# Tuning a minibinder against a Prolixibacter coenzyme A pyrophosphatase

The target is coenzyme A pyrophosphatase from Prolixibacter, possibly just one domain of it: MTDFIHIQSYLRFALSHSLPGEKAHQMLLPAGRKLKPVTSDLSVNQSGVLLTLFPDNGQLYTCFIRRPETMKNHAGQISFPGGRQEDQDPDLIATALRESQEEVGVIPSDIDILGRLSPLYVPVSNFFISPVVGWSDSKPNFQINQTEVDDLILVPIKKLLAPDAIQTTQIETRSGSREVPCFRFNGHIIWGATAMIFSEFREVLKQMPVRTP

The starting design is a 94-residue minibinder: GYSLQELYNMLVRLIEMIFNADNEEDSRVHFEMQDLLDELEDKIEKGEDVKEVADKIQEFAEEYIKSLKERKITDNADEWKKRLKEIIEAMKAH

Modelled complex:
């Protein structure tokens, strides 16, 4: 039986303090890209995503989803559960929980909110993604919403913490093949905004001191 | 008429509206459009011909607008296509 309470406690502390931020995002930023500041005079749209941690079979896991294709010849994107803030949401934590319940059946009252990671700006759509880190004491009883989610992807965190976890892959665009940094698990390719967000979480977790009595 | 820089800013604003319409965003779609916009901006800055990249932007954006319409995410598809065409044609006239 593995006790993860020390990781839970560490994350609650670490997420309330200085975060790695853009330096961690840059580690998974595709070549030739720069993190861009907000320059639009339009209001920036907000979304929340939920990085849920839970124990299963002696390991700590997180949950990703594969979304349905939005355009021909584009494989569905891998993301955290989440979505756009709506008027009924009092904050982005509420957004992340509401969307996660709708998409994968996570019960909000079962989730201990540990904190937030740094928001990530997406310039093309003038949009912030605000990651929320949540903890479940046991594996959620996932119920996917098949109109919004094609696949549920559960990953042992340790696979993504390994020294060689950051890899590269080729994606095809109208301008040709692009090499991008990614995480890879069981044939799933995690890249782009989702990988940048997870990179920050990975850096936070890597800074955890050896357990103290 | 509008300068190329002014048309670029108008295009960026229109793309922001279009690409923000769907909460279930495809990060590959966003990645590819950003590449095209960056290429266009670079060509404008260097005084290079913009016709080819402007055509690629129009084609890609129209494909995405079509997806939004088919998935019933927006009522604005025809307006957006019209505005997009106007901006792109003005850019290509330079």
């Amino acid at each position: 039986m593995t006790d993860f309470i020390h990781i839970q406690s560490y994350l609650r502390f670490a997420l309330s303090h200085s975060l790695p931020g853009e330096k961690a995002h840059q580690m998974l930023l595709p070549a030739g890209r720069k993190l861009k500041p907000v320059t639009s005079d339009l209001s920036v749209n907000q979304s929340g995503v939920l990085l849920t941690l839970f124990p299963d079979n002696g390991q700590l896991y997180t949950c990703f989803i594969r979304r349905p294709e939005t355009m021909k010849n584009h494989a569905g994107q891998i993301s955290f559960p989440g979505g756009r803030q709506e008027d009924q949401d009092p904050d982005l934590i509420a957004t992340a929980l509401r969307e996660s319940q709708e998409e994968v059946g996570v019960i909000p009252s079962d989730i201990d909110i540990l904190g937030r990671l740094s928001p990530l700006y997406v310039p093309v759509s003038n949009f912030f993604i605000s990651p929320v880190v949540g903890w479940s004491d046991s594996k959620p009883n996932f119920q996917i919403n098949q109109t919004e989610v094609d696949d549920l992807i559960l990953v042992p965190i340790k696979k993504l913490l390994a020294p060689d976890a950051i890899q590269t892959t080729q994606i095809e665009t109208r301008s040709g093949s692009r090499e991008v940094p990614c995480f890879r698990f069981n044939g799933h390719i995690i890249w782009g905004a989702t990988a940048m967000i997870f990179s920050e979480f990975r850096e936070v977790l890597k800074q955890m001191p050896v357990r103290t009595p | 008429g509008y300068s190329l820089q002014e048309l670029y800013n108008m295009l960026v604003r229109l793309i922001e509206m279009i690409f923000n319409a769907d909460n279930e965003e495809d990060s590959r779609v966003h990645f590819e459009m950003q590449d095209l916009l960056d290429e266009l901006e670079d060509k404008i800055e260097k005084g290079e011909d913009v016709k080819e990249v402007a055509d690629k932007i129009q084609e890609f954006a129209e494909e995405y607008i079509k997806s939004l319409k088919e998935r019933k995410i927006t009522d604005n598809a025809d307006e957006w296509k019209k505005r997009l065409k106007e901006i792109i044609e003005a850019m290509k006239a330079h």

The site mixes nonpolar patches, around the target's V124, F127, W191 and M71, with the positive charges of its R33, K36, R67, R84, R174 and R178. The binder's first helix runs past target S40 and N126, its second lies against target V124, W191 and R33, and its third meets target M71 and R174.

All structures and outcomes here are computational predictions about the interface, not measurements. Each mutant is built on the baseline, the best design so far, and compared with it. Mutations are always in the binder.

## 1. E32Q

E32, in the binder's second helix, rests against target T173. Swapping it for glutamine worsens predicted binding, so the baseline stays.

Q32 keeps that contact, but binder R28 loses its hydrogen bond to the backbone of target E172. Glutamine is similar in shape but uncharged, so the negative charge may be useful near target R174.

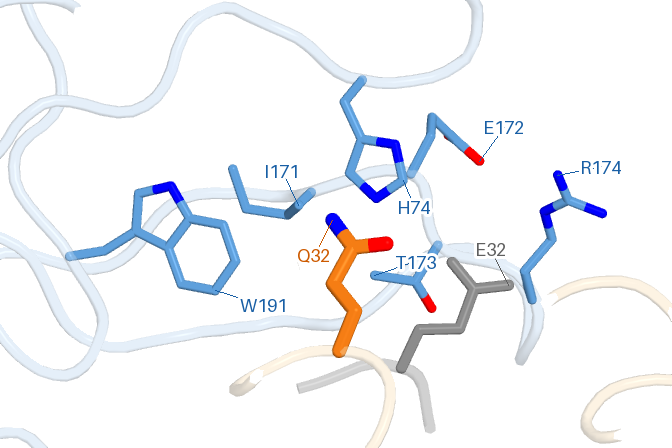
E32Q near target T173 and R174, with the old side chain gray, the new one orange and target residues blue. Dashes in these pictures mark polar contacts in a single prediction; the text follows the consensus of the predictions, so the two can differ.

## 2. E25V

E25, in the loop between the binder's first two helices, only grazes target R67. With valine here, predicted binding improves, and E25V joins the baseline.

V25 sits against target F127, and its backbone hydrogen-bonds to target S125. A compact nonpolar side chain probably suits this aromatic surface better than a carboxylate, which is costly to take out of water.

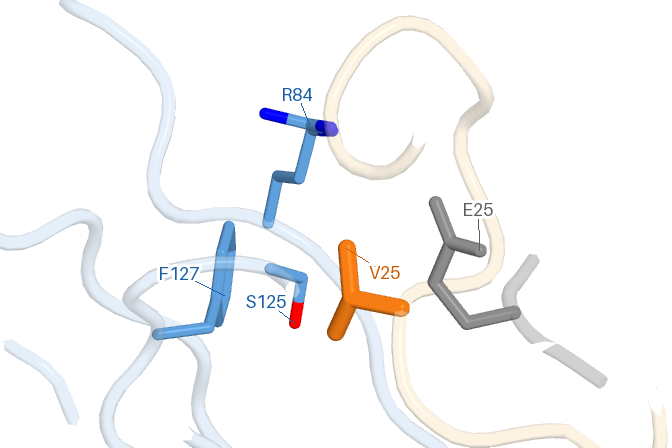
E25V with target R84, S125 and F127.

## 3. E24Y

Next door, binder E24 leans on target R67. The prediction for tyrosine is a neutral change, and the baseline keeps E24.

Y24 leans on the same arginine. Binder N23 gains hydrogen bonding to the backbone of target R84, while binder V25 and D26 lose hydrogen bonds, so the changes may cancel.

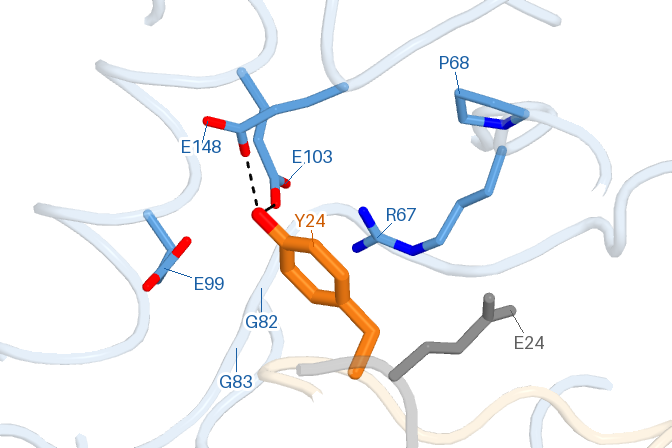
E24Y with target R67, P68 and E99.

## 4. Q34F

In the second helix, Q34 touches target R33 and V124 and hydrogen-bonds to the V124 backbone. Phenylalanine hurts modelled binding badly, and the mutant is dropped.

F34 touches target R33, K36, P123 and V124, but its ring cannot supply that hydrogen bond. Binder D38 also loses its salt bridge to target R33. The bulky ring likely covers a polar backbone group without satisfying it and disturbs its neighbours.

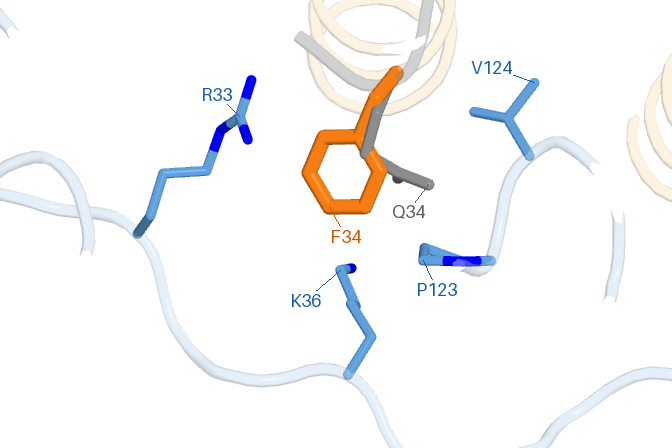
Q34F with target R33, K36, P123 and V124.

## 5. E16Q

E16, in the first helix, hydrogen-bonds to target S40 and lies against target N126. Compared with the baseline, E16Q is predicted to enhance affinity, and it is carried forward.

Q16 keeps both contacts, reaches target S125 and adds a hydrogen bond to the backbone of target P123. The likely reason is that an amide can donate to a backbone carbonyl, which a charged glutamate cannot.

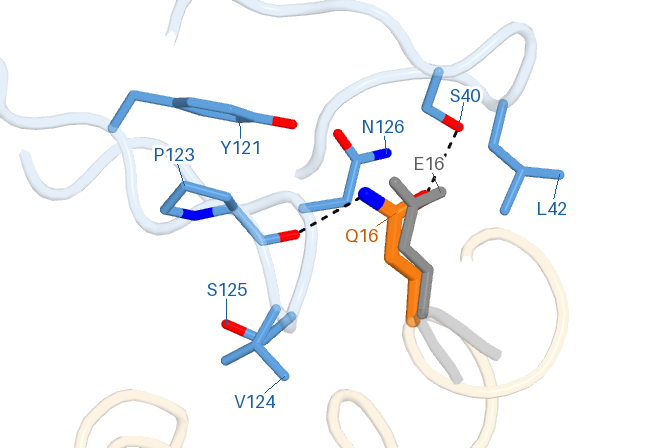
E16Q with target S40, P123, S125 and N126.

## 6. R13K

One turn earlier, R13 forms a salt bridge with target D41 and touches target L42. With lysine, predicted binding holds, and R13 stays in the baseline.

K13 makes the same contacts, suggesting that arginine's particular shape is unnecessary here.

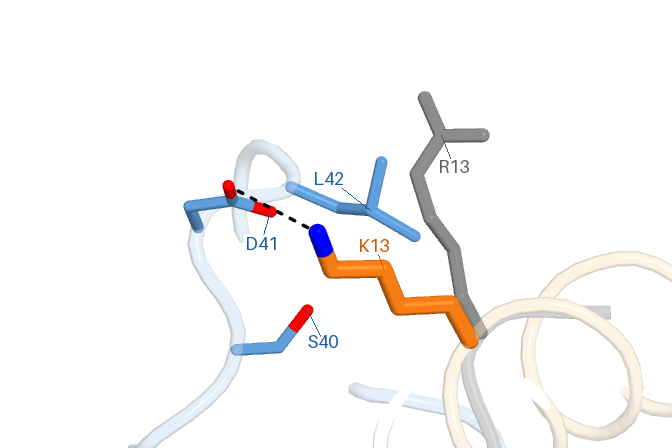
R13K with target S40, D41 and L42.

## 7. N20G

Near the end of the first helix, N20 hydrogen-bonds to the target's N45, R84 and S125 backbone, and touches its F127. After the change to glycine, computed binding is stronger, and this mutant becomes the baseline.

G20 retains only a backbone hydrogen bond to target R84. Elsewhere, binder Q16 gains a hydrogen bond to target Y121, and binder M17 and F19 meet target L42 and V124, respectively. Removing the side chain may let the helix settle more comfortably, outweighing the lost bonds.

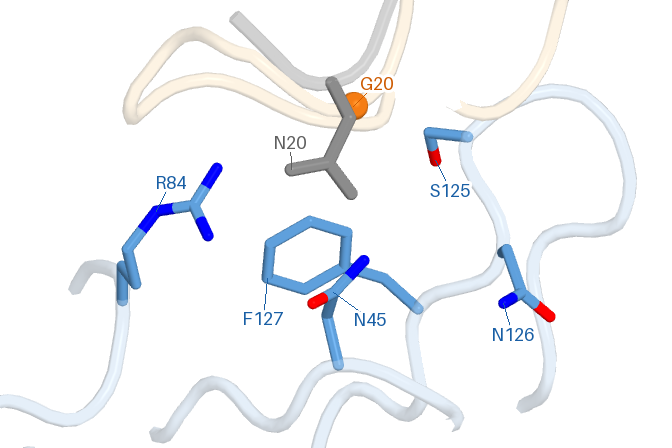
N20G with target N45, R84, S125 and F127.

## 8. Q16Y

Binder Q16 now hydrogen-bonds to the target's S40, Y121 and P123 backbone. Tyrosine is a predicted setback, so glutamine remains.

Y16 spreads over target S40, P123, V124 and N126, but of those hydrogen bonds it keeps only the one to P123. Binder Q34 also loses its bond to the target's V124 backbone. This polar niche seems to fit an amide better than a large ring.

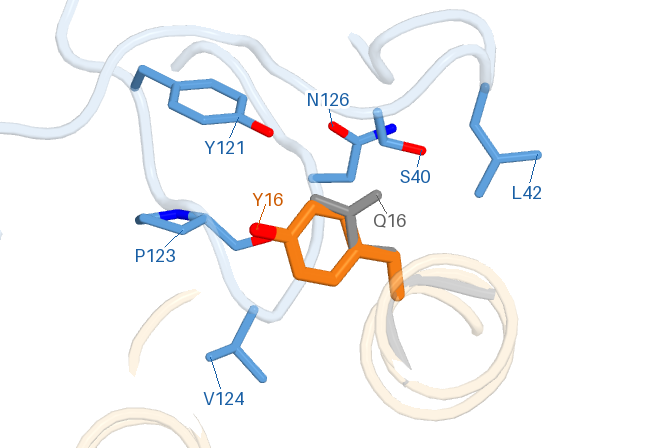
Q16Y with target S40, Y121, P123 and V124.

## 9. N23Q

Loop residue N23 only brushes target G83, R84 and E99. Lengthening it to glutamine neither helps nor hurts predicted binding, and the baseline stands.

Q23 skims the same residues plus target E86, probably too loosely to matter.

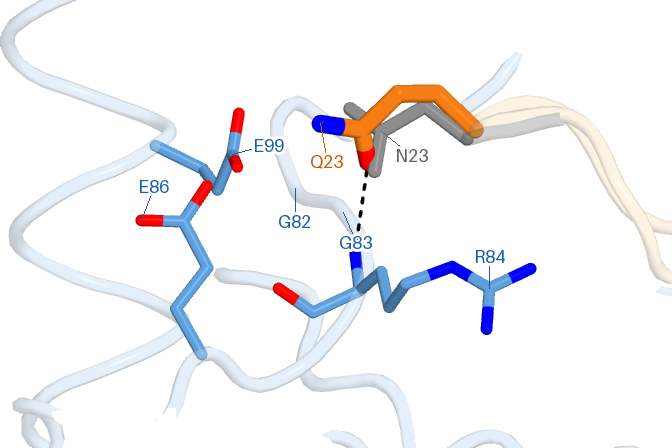
N23Q with target G83, R84, E86 and E99.

## 10. V29A

V29, early in the second helix, sits against target M71 and H74. Alanine is expected to preserve affinity, and is not adopted.

A29 hardly reaches either residue, and a few neighbouring contacts also go. Valine's packing here appears dispensable.

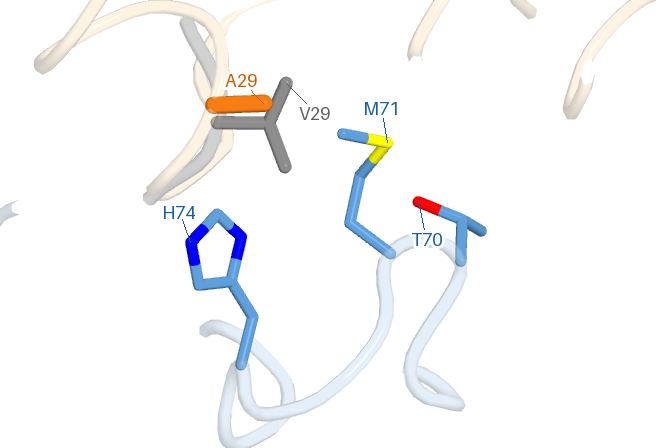
V29A with target T70, M71 and H74.

## 11. R13F

This mutation puts an aromatic ring in place of the arginine that pairs with target D41 and touches target L42. Modelled binding holds steady, and the baseline keeps R13.

F13 retains the L42 contact without the salt bridge, and binder Q16 loses its bond to target Y121. Together with R13K, this suggests that position 13 does not need a charge.

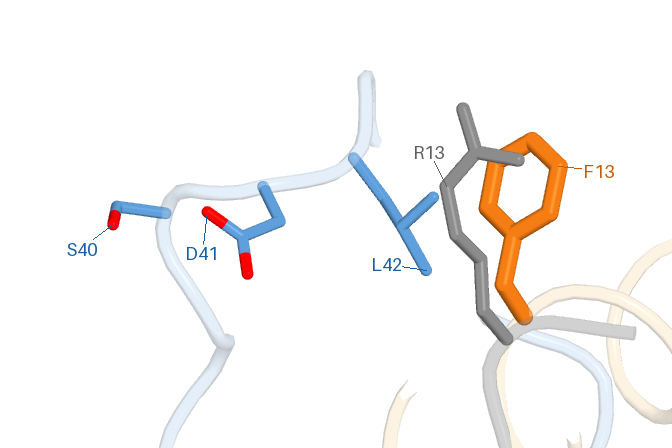
R13F with target S40, D41 and L42.

## 12. F60L

In the third helix, F60 lies against target M71 and R174. Predicted binding after F60L is about the same, so F60 stays.

The smaller L60 touches only R174, which suggests that the ring's contact with the methionine adds little.

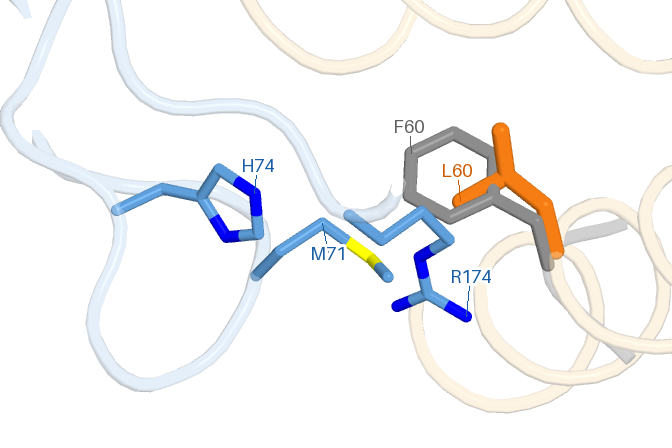
F60L with target M71, H74 and R174.

## 13. E63L

One turn along, E63 touches target M71 and forms a salt bridge with target R174. Leucine comes out neutral in the prediction and is not kept.

L63 holds on to the methionine but gives up the salt bridge. That charge pair may gain little over contact with water.

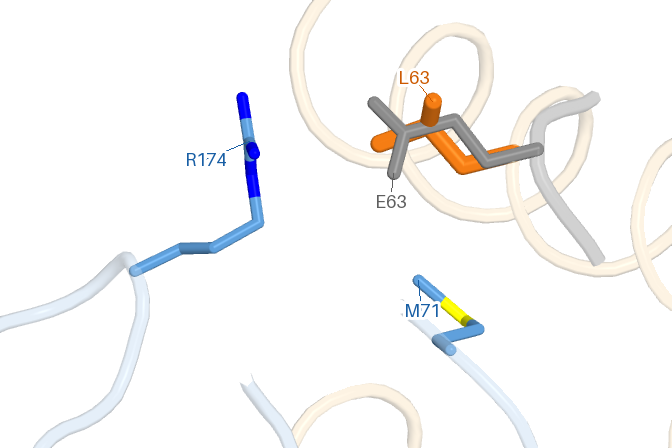
E63L with target M71 and R174.

## 14. F60D

Here a short acidic side chain replaces the ring that meets target M71 and R174. Computed binding neither rises nor falls appreciably, leaving the baseline in place.

D60 loses the methionine contact and forms a salt bridge with the arginine. This could be an even trade, though F60L suggests that the position is simply tolerant.

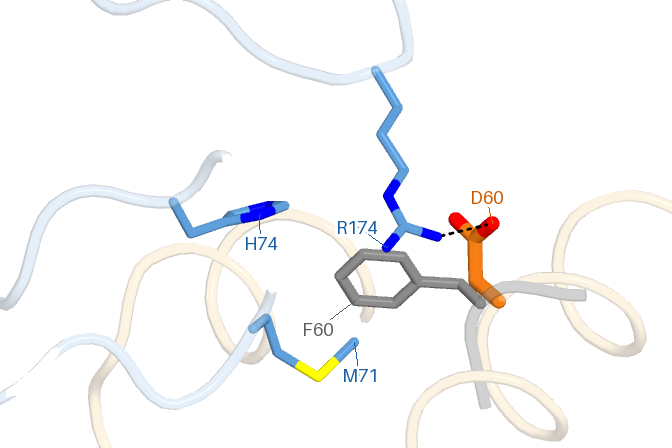
F60D with target M71, H74 and R174.

## 15. K56A

K56, also in the third helix, makes no lasting contact with the target. Alanine is predicted to leave affinity about where it is, and the baseline is unchanged.

A56 is similarly detached, which probably explains the result.

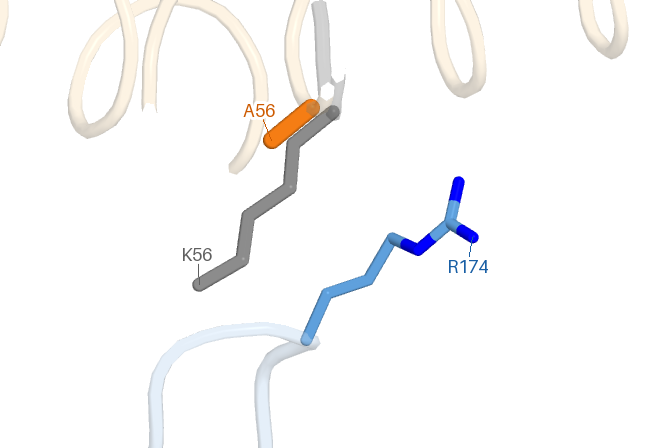
K56A with target R174.

## What this target wants

The best design is mutant 7, which carries E16Q, N20G and E25V: GYSLQELYNMLVRLIQMIFGADNEVDSRVHFEMQDLLDELEDKIEKGEDVKEVADKIQEFAEEYIKSLKERKITDNADEWKKRLKEIIEAMKAH

Its predicted binding is far better than the starting design's, and its interface is modelled with confidence.

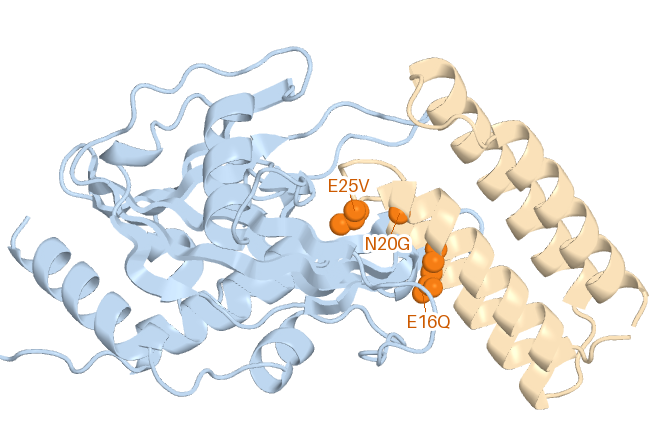
The final complex, with the target pale blue, the binder pale orange and the changes E16Q, N20G and E25V marked by orange spheres.

The predictions favor a close fit to the target's stretch from Y121 to F127. On the binder, that means glutamines at 16 and 34 to hydrogen-bond with the target backbone, glycine at 20 to leave room, and a compact nonpolar residue such as valine at 25. They also favor glutamate over glutamine at 32. Binder F31, against target P30 and W191, and binder D35 and D38, paired with the target's basic residues, look central too, though no mutant tests them.

The predictions disfavor the aromatic replacements tried at 16 and 34, which touch more of the target but sacrifice hydrogen bonds. Binder positions 13, 23, 24, 29, 56, 60 and 63 tolerate the individual substitutions tried, with no clear gain in predicted binding.